Side-chain swaps in an antibody Fv against archaeal SRP19

The target is the signal recognition particle 19 kDa protein (SRP19) from Archaea.

Target sequence: MKDYEHHIIWLDYFNKNLSKGKGRRINKSKAVFDPSMDELVEAARLAGYEPKDVNDNARYPRRSYTRSGYIMVEKKEGINKSTVLNRIAEALLQIRSRRGK

Starting Fv, numbered sequentially along each chain: VH: EVQLVQSGAEVKKPGASVKVSCKASGYNFKSSFIHWVRQAPGQGLEWIGGIYLFLDLTVYRRKFQGRVTMTADTSTSTVYMELSSLRSEDTAVYYCARLDTGPSFGVWGQGTLVTVSS VL: DVQVTQSPSSLSASVGDRVTITCRSSQSLLDSFNFSFLSWYLHKPGKAPQLLIYEVSTRASGVPDRFSGSGSGTDFTLTISSLQPEDFATYYCMQFNLFLATFGQGTKVEIK

Computed backbone of the complex, before any changes:
Amino acid sequence: MKDYEHHIIWLDYFNKNLSKGKGRRINKSKAVFDPSMDELVEAARLAGYEPKDVNDNARYPRRSYTRSGYIMVEKKEGINKSTVLNRIAEALLQIRSRRGK
Amino acid sequence: EVQLVQSGAEVKKPGASVKVSCKASGYNFKSSFIHWVRQAPGQGLEWIGGIYLFLDLTVYRRKFQGRVTMTADTSTSTVYMELSSLRSEDTAVYYCARLDTGPSFGVWGQGTLVTVSS
Amino acid sequence: DVQVTQSPSSLSASVGDRVTITCRSSQSLLDSFNFSFLSWYLHKPGKAPQLLIYEVSTRASGVPDRFSGSGSGTDFTLTISSLQPEDFATYYCMQFNLFLATFGQGTKVEIK
Repeated sequence: MKDYEHHIIWLDYFNKNLSKGKGRRINKSKAVFDPSMDELVEAARLAGYEPKDVNDNARYPRRSYTRSGYIMVEKKEGINKSTVLNRIAEALLQIRSRRGK
Repeated sequence: EVQLVQSGAEVKKPGASVKVSCKASGYNFKSSFIHWVRQAPGQGLEWIGGIYLFLDLTVYRRKFQGRVTMTADTSTSTVYMELSSLRSEDTAVYYCARLDTGPSFGVWGQGTLVTVSS
Repeated sequence: DVQVTQSPSSLSASVGDRVTITCRSSQSLLDSFNFSFLSWYLHKPGKAPQLLIYEVSTRASGVPDRFSGSGSGTDFTLTISSLQPEDFATYYCMQFNLFLATFGQGTKVEIK
């Protein structure tokens, strides 16, 4: 992705079933099992990030044999990607807790 | 510019229902998290509930469960709150608000006075 | 359910005074990523509430720097470093968790 105004947020960043070498970016104890693209979109919105250019069929580079989705969210001044990922991860945990998943 | 514009003041008798509207503009309505908060005379702010449009989820404070219904009309970008079986203690200013980053209520409607009197 | 309690219920102060208002939660608001979803609002009669602070300490856009928030866990504070005539209002804390919101009972700040 070449959009300098957005962070690219891959679904697999949050997947407890993946090692960090296979694409997970969130600490395993705080990740969720097999998140869906719908859940990622929901989590981003709950965390205050409007998803742009949602793509649920894109290949994930570190897991070339399977497809992974992503969203794009606008960069906010003073907020790095790691902080964005953690906020979305917390929102995802809350969505799962509300739904009993 | 993000705006929430509410319907006008209402006077109701005990036992009736009231339906307050909140029209949104200036953003993608379908991603809306619209909540309702009221303030009765001499009282603090009281959260009533919220509608999470893209989640198809509506959450109410337990106190209002069974008397409140929140709905949306995406064709008009409008959220509604209906409160039934009105009592005098339901007299209040009712606000809609959008849930934003934080999560926090960053954008508010102007408020709708609902008066319940015999 | 999470309850939040403000202290004091009301106070009187002069222009220029430093004002502190506390908000105490019945349980810790610290989540798995060390975020706490606590916000502060200003409310004047006849006007909509106004967001001042979100996520404990982040000022909302356009809010003067005399307003600051702090705290962690169960205890949170809103501070107005030098009270101005436009600051007399009722102040509310609010916590958000699991799709639910809870307001404190409010603190009325009156100018002497």

All structures and binding outcomes here are computed predictions, untested by experiment.

The starting Fv serves as the first working design. The first variant carries VL L98G in CDR-L3, where the leucine rests against target Gln94 and hydrogen-bonds to it through the backbone. After this swap, the binder is predicted to bind more loosely. No reliable pose emerges. Glycine could still make the backbone bond, so lost packing or a floppier loop is the probable cause.

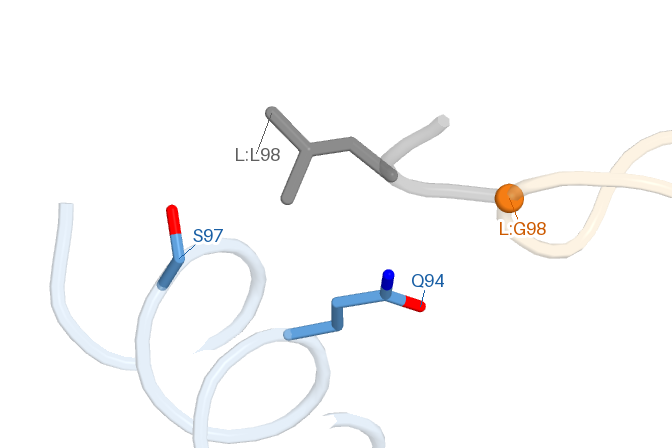
VL L98G near target Gln94 and Ser97, with the old side chain in gray, the new residue in orange and target residues in blue. Here and below, any dashes link polar atoms that lie close in one sampled model; the text counts only contacts that most of the models share.

VL F33N replaces a CDR-L1 ring that touches target Ile26, Lys30, Asn86, Ala89, Glu90 and Leu93. Relative to the working design, it keeps predicted affinity at baseline. The pose shifts: the asparagine meets target Thr83, Asn86 and Arg87, and VL Glu55 gains a salt bridge to target Lys76. These contacts may offset the lost ring, but without a net gain the swap is not kept.

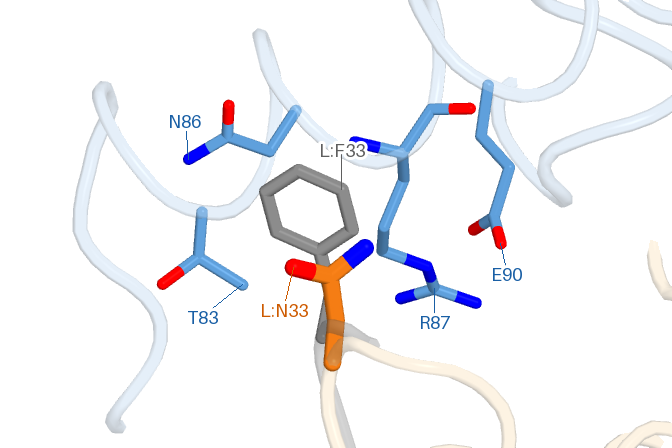
VL F33N with target Thr83, Asn86, Arg87 and Glu90.

The next variant pairs VL F35N with VL F96I. The first ring, in CDR-L1, lies against target Asn86 and Arg87, and the second, in CDR-L3, against target Leu46. With both swaps in place, the target is predicted to be engaged less well than by the working design. The complex cannot be modelled with confidence, and although lost aromatic surface is a plausible cause, neither swap can be singled out.

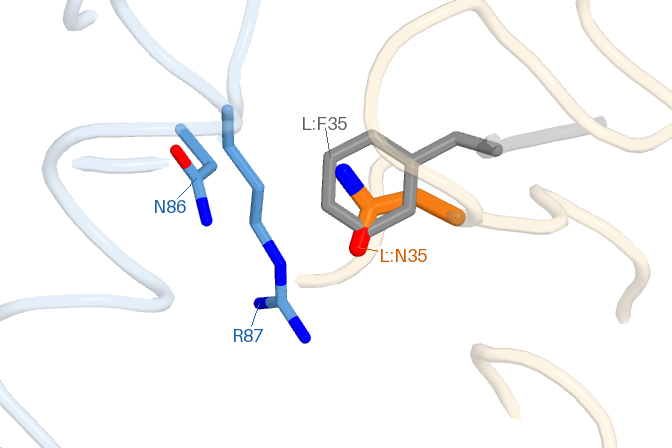
VL F35N with target Asn86 and Arg87.

VH L55D puts an acid in CDR-H2, where the leucine leans on target Glu42. This variant is expected to underperform the working design. Its pose is uncertain, but a carboxylate beside that glutamate would probably add repulsion while taking away nonpolar contact.

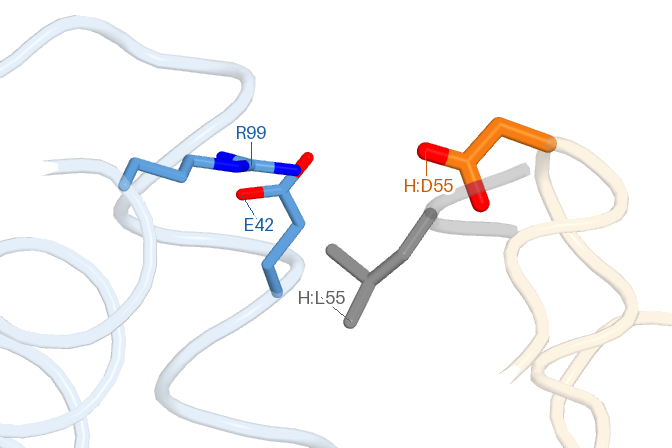
VH L55D with target Glu42 and Arg99.

VL F96L changes only the CDR-L3 ring that touches target Leu46. After this swap, modelled binding is weaker, and no dependable pose is found. Leucine here and isoleucine earlier are both hydrophobic, which suggests that the site needs the reach or flat face of phenylalanine as well.

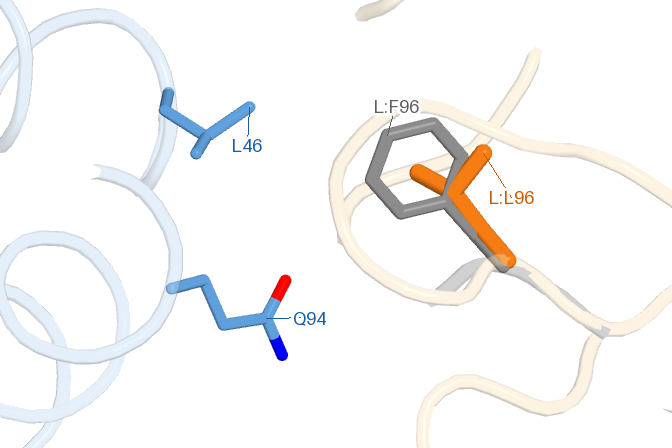
VL F96L with target Leu46 and Gln94.

VH T58P alters a CDR-H2 residue with no lasting target contact. Computed affinity stays level with that of the working design. Proline makes no lasting contact either, but the pose moves, bringing VH Tyr52 onto target Leu46 and VH Leu55 onto target Arg99, while CDR-L1 loses contacts with target Lys30 and Glu90. Gains and losses appear to cancel, and the threonine stays.

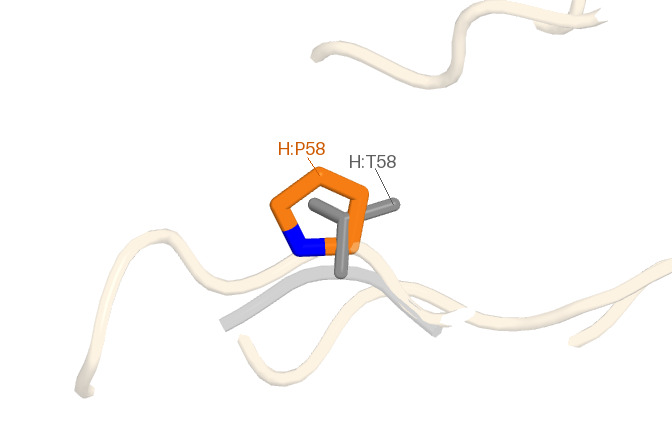
VH T58P, with no target residue near enough to draw.

VH S31D replaces a CDR-H1 serine that touches target Arg45 and hydrogen-bonds to target Glu50. With aspartate in place, predicted engagement is poorer than in the working design. There is no trustworthy pose to inspect. Aspartate might attract the arginine, but it cannot donate serine's hydrogen bond and would probably repel the glutamate.

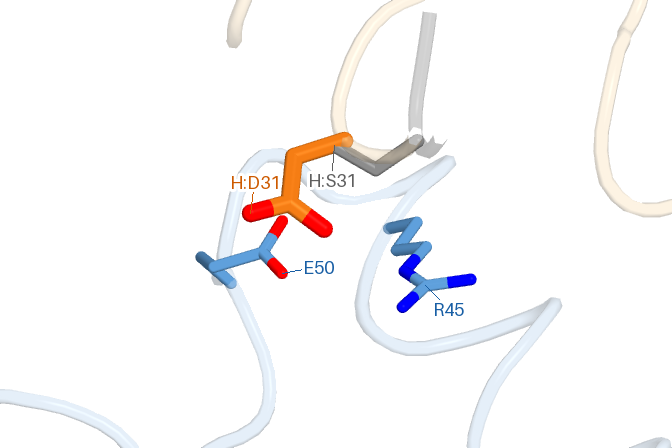
VH S31D with target Arg45 and Glu50.

VH L55Y and VL S32D come together, replacing the leucine on target Glu42 and a CDR-L1 serine whose backbone bonds to target Lys30. The binder carrying both is predicted to fall short of the working design, and its placement is unresolved. Tyrosine may be too bulky, or the aspartate may add unwelcome charge beside VL Asp31, which already lies near target Glu90. The two effects cannot be separated.

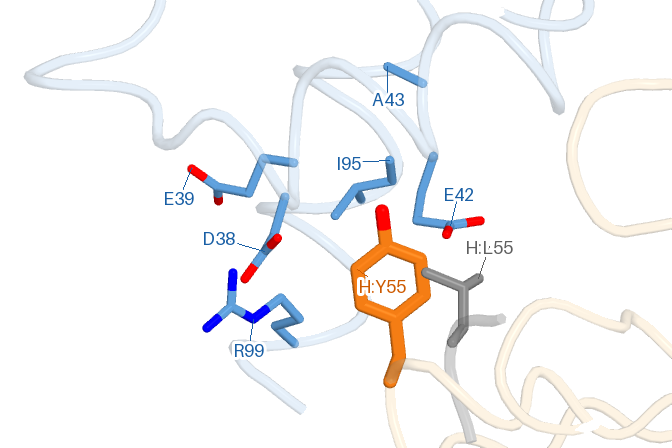
VH L55Y with target Asp38, Glu39, Glu42, Ala43, Ile95 and Arg99.

VH F54L trims a CDR-H2 ring that lies on target Glu42 and Arg45. After this swap, the binder is expected to bind more tightly. In a shifted pose, the leucine meets target Asp38, the VH Ser31 backbone bonds to target Arg45, and VL Phe37 reaches target Ala47. VL Asp31 also leaves the like-charged target Glu90. The smaller side chain seems to let the whole Fv settle more favorably, and this variant becomes the working design.

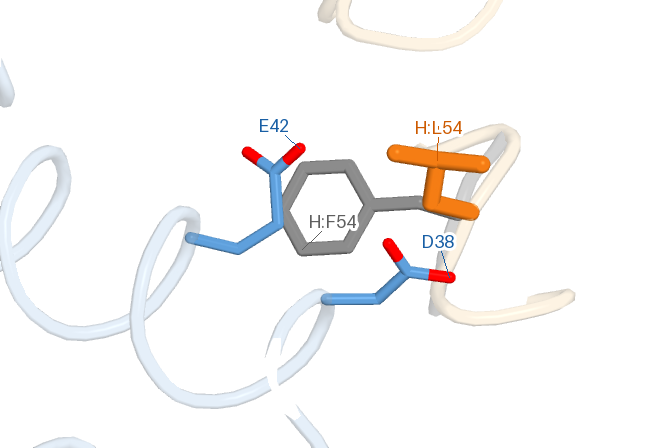
VH F54L with target Asp38 and Glu42.

VH L55G removes the neighboring side chain, which now contacts target Glu39, Glu42 and Ile95 while its backbone bonds to target Arg99. Against the new working design, the swap sharply lowers predicted affinity and leaves no credible pose. Read with the aspartate and tyrosine variants, this suggests a site suited to a medium-sized nonpolar residue that covers the isoleucine and the glutamates' methylene groups.

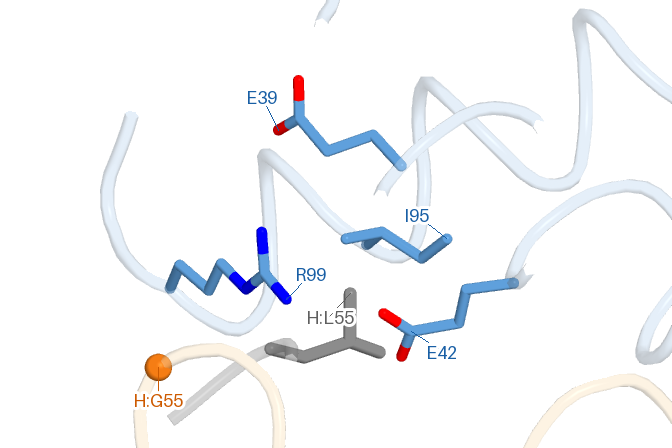
VH L55G with target Glu39, Glu42, Ile95 and Arg99.

VL L100D changes a CDR-L3 leucine that only grazes target Arg98. With aspartate there, modelled engagement is far worse than in the working design, and no pose is well supported. So faint a contact does not explain so large a loss, especially as an acid might be expected to suit arginine.

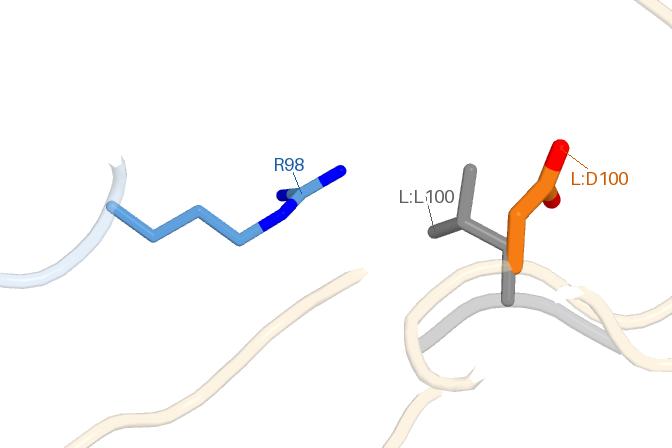
VL L100D with target Arg98.

The same VL L100D is next combined with VH Y52F, which takes the hydroxyl from a CDR-H2 tyrosine that brushes target Leu46. This variant matches the working design in predicted binding. The phenylalanine touches that leucine just as lightly, and the aspartate has no persistent target contact. The contacts do not reveal why the acid is tolerated this time. Neither swap is kept.

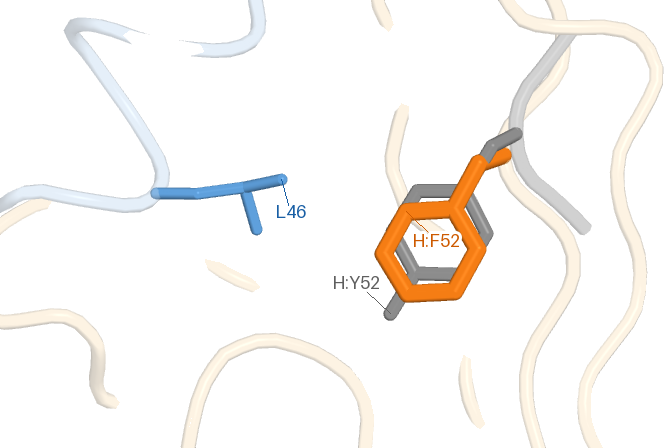
VH Y52F with target Leu46.

VH G102Q adds a side chain at a CDR-H3 position that has no stable contact with the target. After the swap, the Fv is predicted to bind as before. Glutamine finds no steady partner either, which may explain the tolerance. Changes elsewhere are mixed: VH Leu57 reaches target Arg99, for example, but VH Arg98 nears the like-charged target Arg45. The glycine remains.

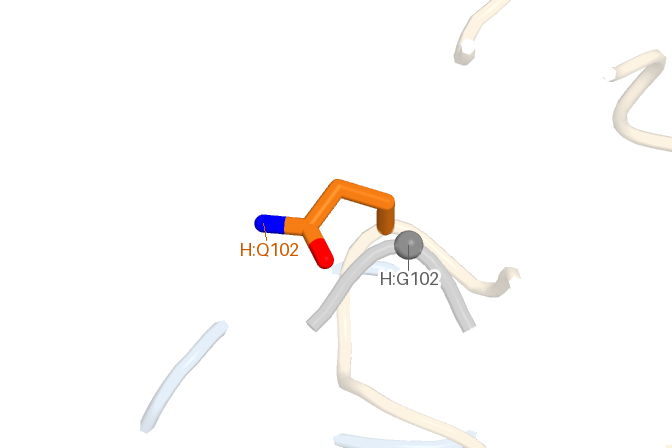
VH G102Q, with no target residue close enough to show.

VH T101N replaces a CDR-H3 threonine that now hydrogen-bonds to target Glu50. With the working design as the baseline, predicted affinity holds steady. Asparagine only skims the glutamate, so the hydrogen bond probably contributes little, as is common where water competes. The swap is set aside.

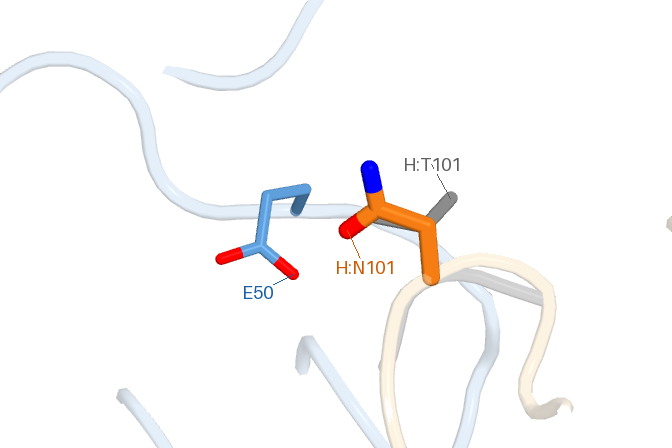
VH T101N with target Glu50.

VL L30N and VL L98I are made together. The first leucine, in CDR-L1, has no regular target contact, while the second now rests on target Leu46 and Gln94. With both swaps in place, the target is predicted to be engaged better than by the working design. Isoleucine keeps both contacts and adds target Ala91, the asparagine stays unengaged, and VH Leu57 meets target Arg99. A closer fit of the β-branched side chain is plausible, though neither swap is tested alone. Both join the working design.

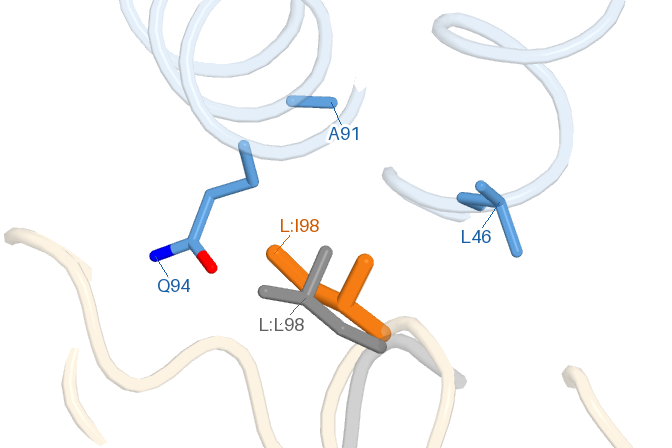
VL L98I with target Leu46, Ala91 and Gln94.

VH F33R replaces a CDR-H1 ring lying across target Glu42, Arg45 and Leu46. The resulting binder is predicted to outperform the working design by a wide margin. Arginine gives up the leucine but still lies against target Glu42 and Arg45, and now forms a salt bridge with the glutamate. Nearby, VH Tyr52 takes over from VH Leu54 against target Glu42, and VH Leu54 reaches target Val41. The ion pair and repacking probably outweigh the closeness of the two arginines. The swap is kept.

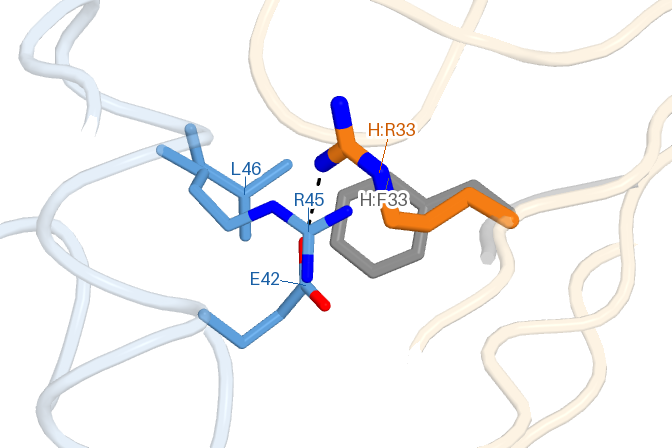
VH F33R with target Glu42, Arg45 and Leu46.

This variant is the best overall. It carries VH F33R, VH F54L, VL L30N and VL L98I, has a confidently modelled interface, and is predicted to bind far better than the starting Fv.

Final Fv: VH: EVQLVQSGAEVKKPGASVKVSCKASGYNFKSSRIHWVRQAPGQGLEWIGGIYLLLDLTVYRRKFQGRVTMTADTSTSTVYMELSSLRSEDTAVYYCARLDTGPSFGVWGQGTLVTVSS VL: DVQVTQSPSSLSASVGDRVTITCRSSQSLNDSFNFSFLSWYLHKPGKAPQLLIYEVSTRASGVPDRFSGSGSGTDFTLTISSLQPEDFATYYCMQFNIFLATFGQGTKVEIK

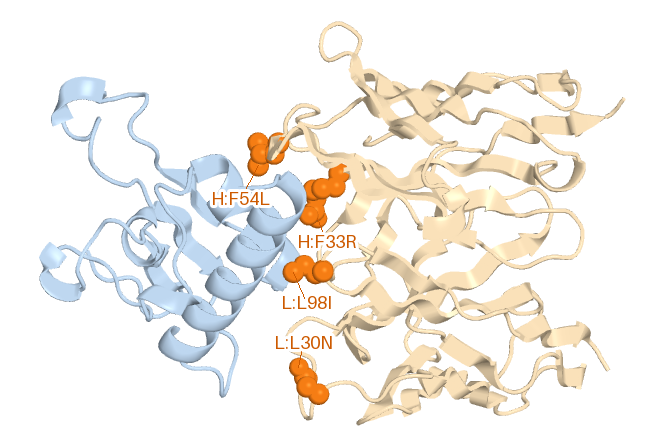
The whole final complex, with the target in pale blue, the binder in pale orange and side chains that differ from the start as orange spheres.

Against this target, the predictions favor nonpolar packing across its helices, supported by well-placed charges. VL Phe96, Ile98 and Phe99 gather around target Leu46, with the latter two extending to target Gln94, and VL Phe35 and Phe37 cover target Ala47. Position 96 of VL appears to need its aromatic ring. Leucines suit VH positions 54 and 55, against the target's acidic stretch from Asp38 to Glu42. Arginine at VH position 33 pairs with target Glu42, and VL Glu55 with target Lys76.

The predictions disfavor glycine at VH position 55 or VL position 98, and acids at VH positions 31 and 55, which face target glutamates. Aspartate at VL position 100 is a risk that depends on the accompanying sequence. The swaps tried at VL position 33 and VH positions 58, 101 and 102 are tolerated but bring no predicted gain.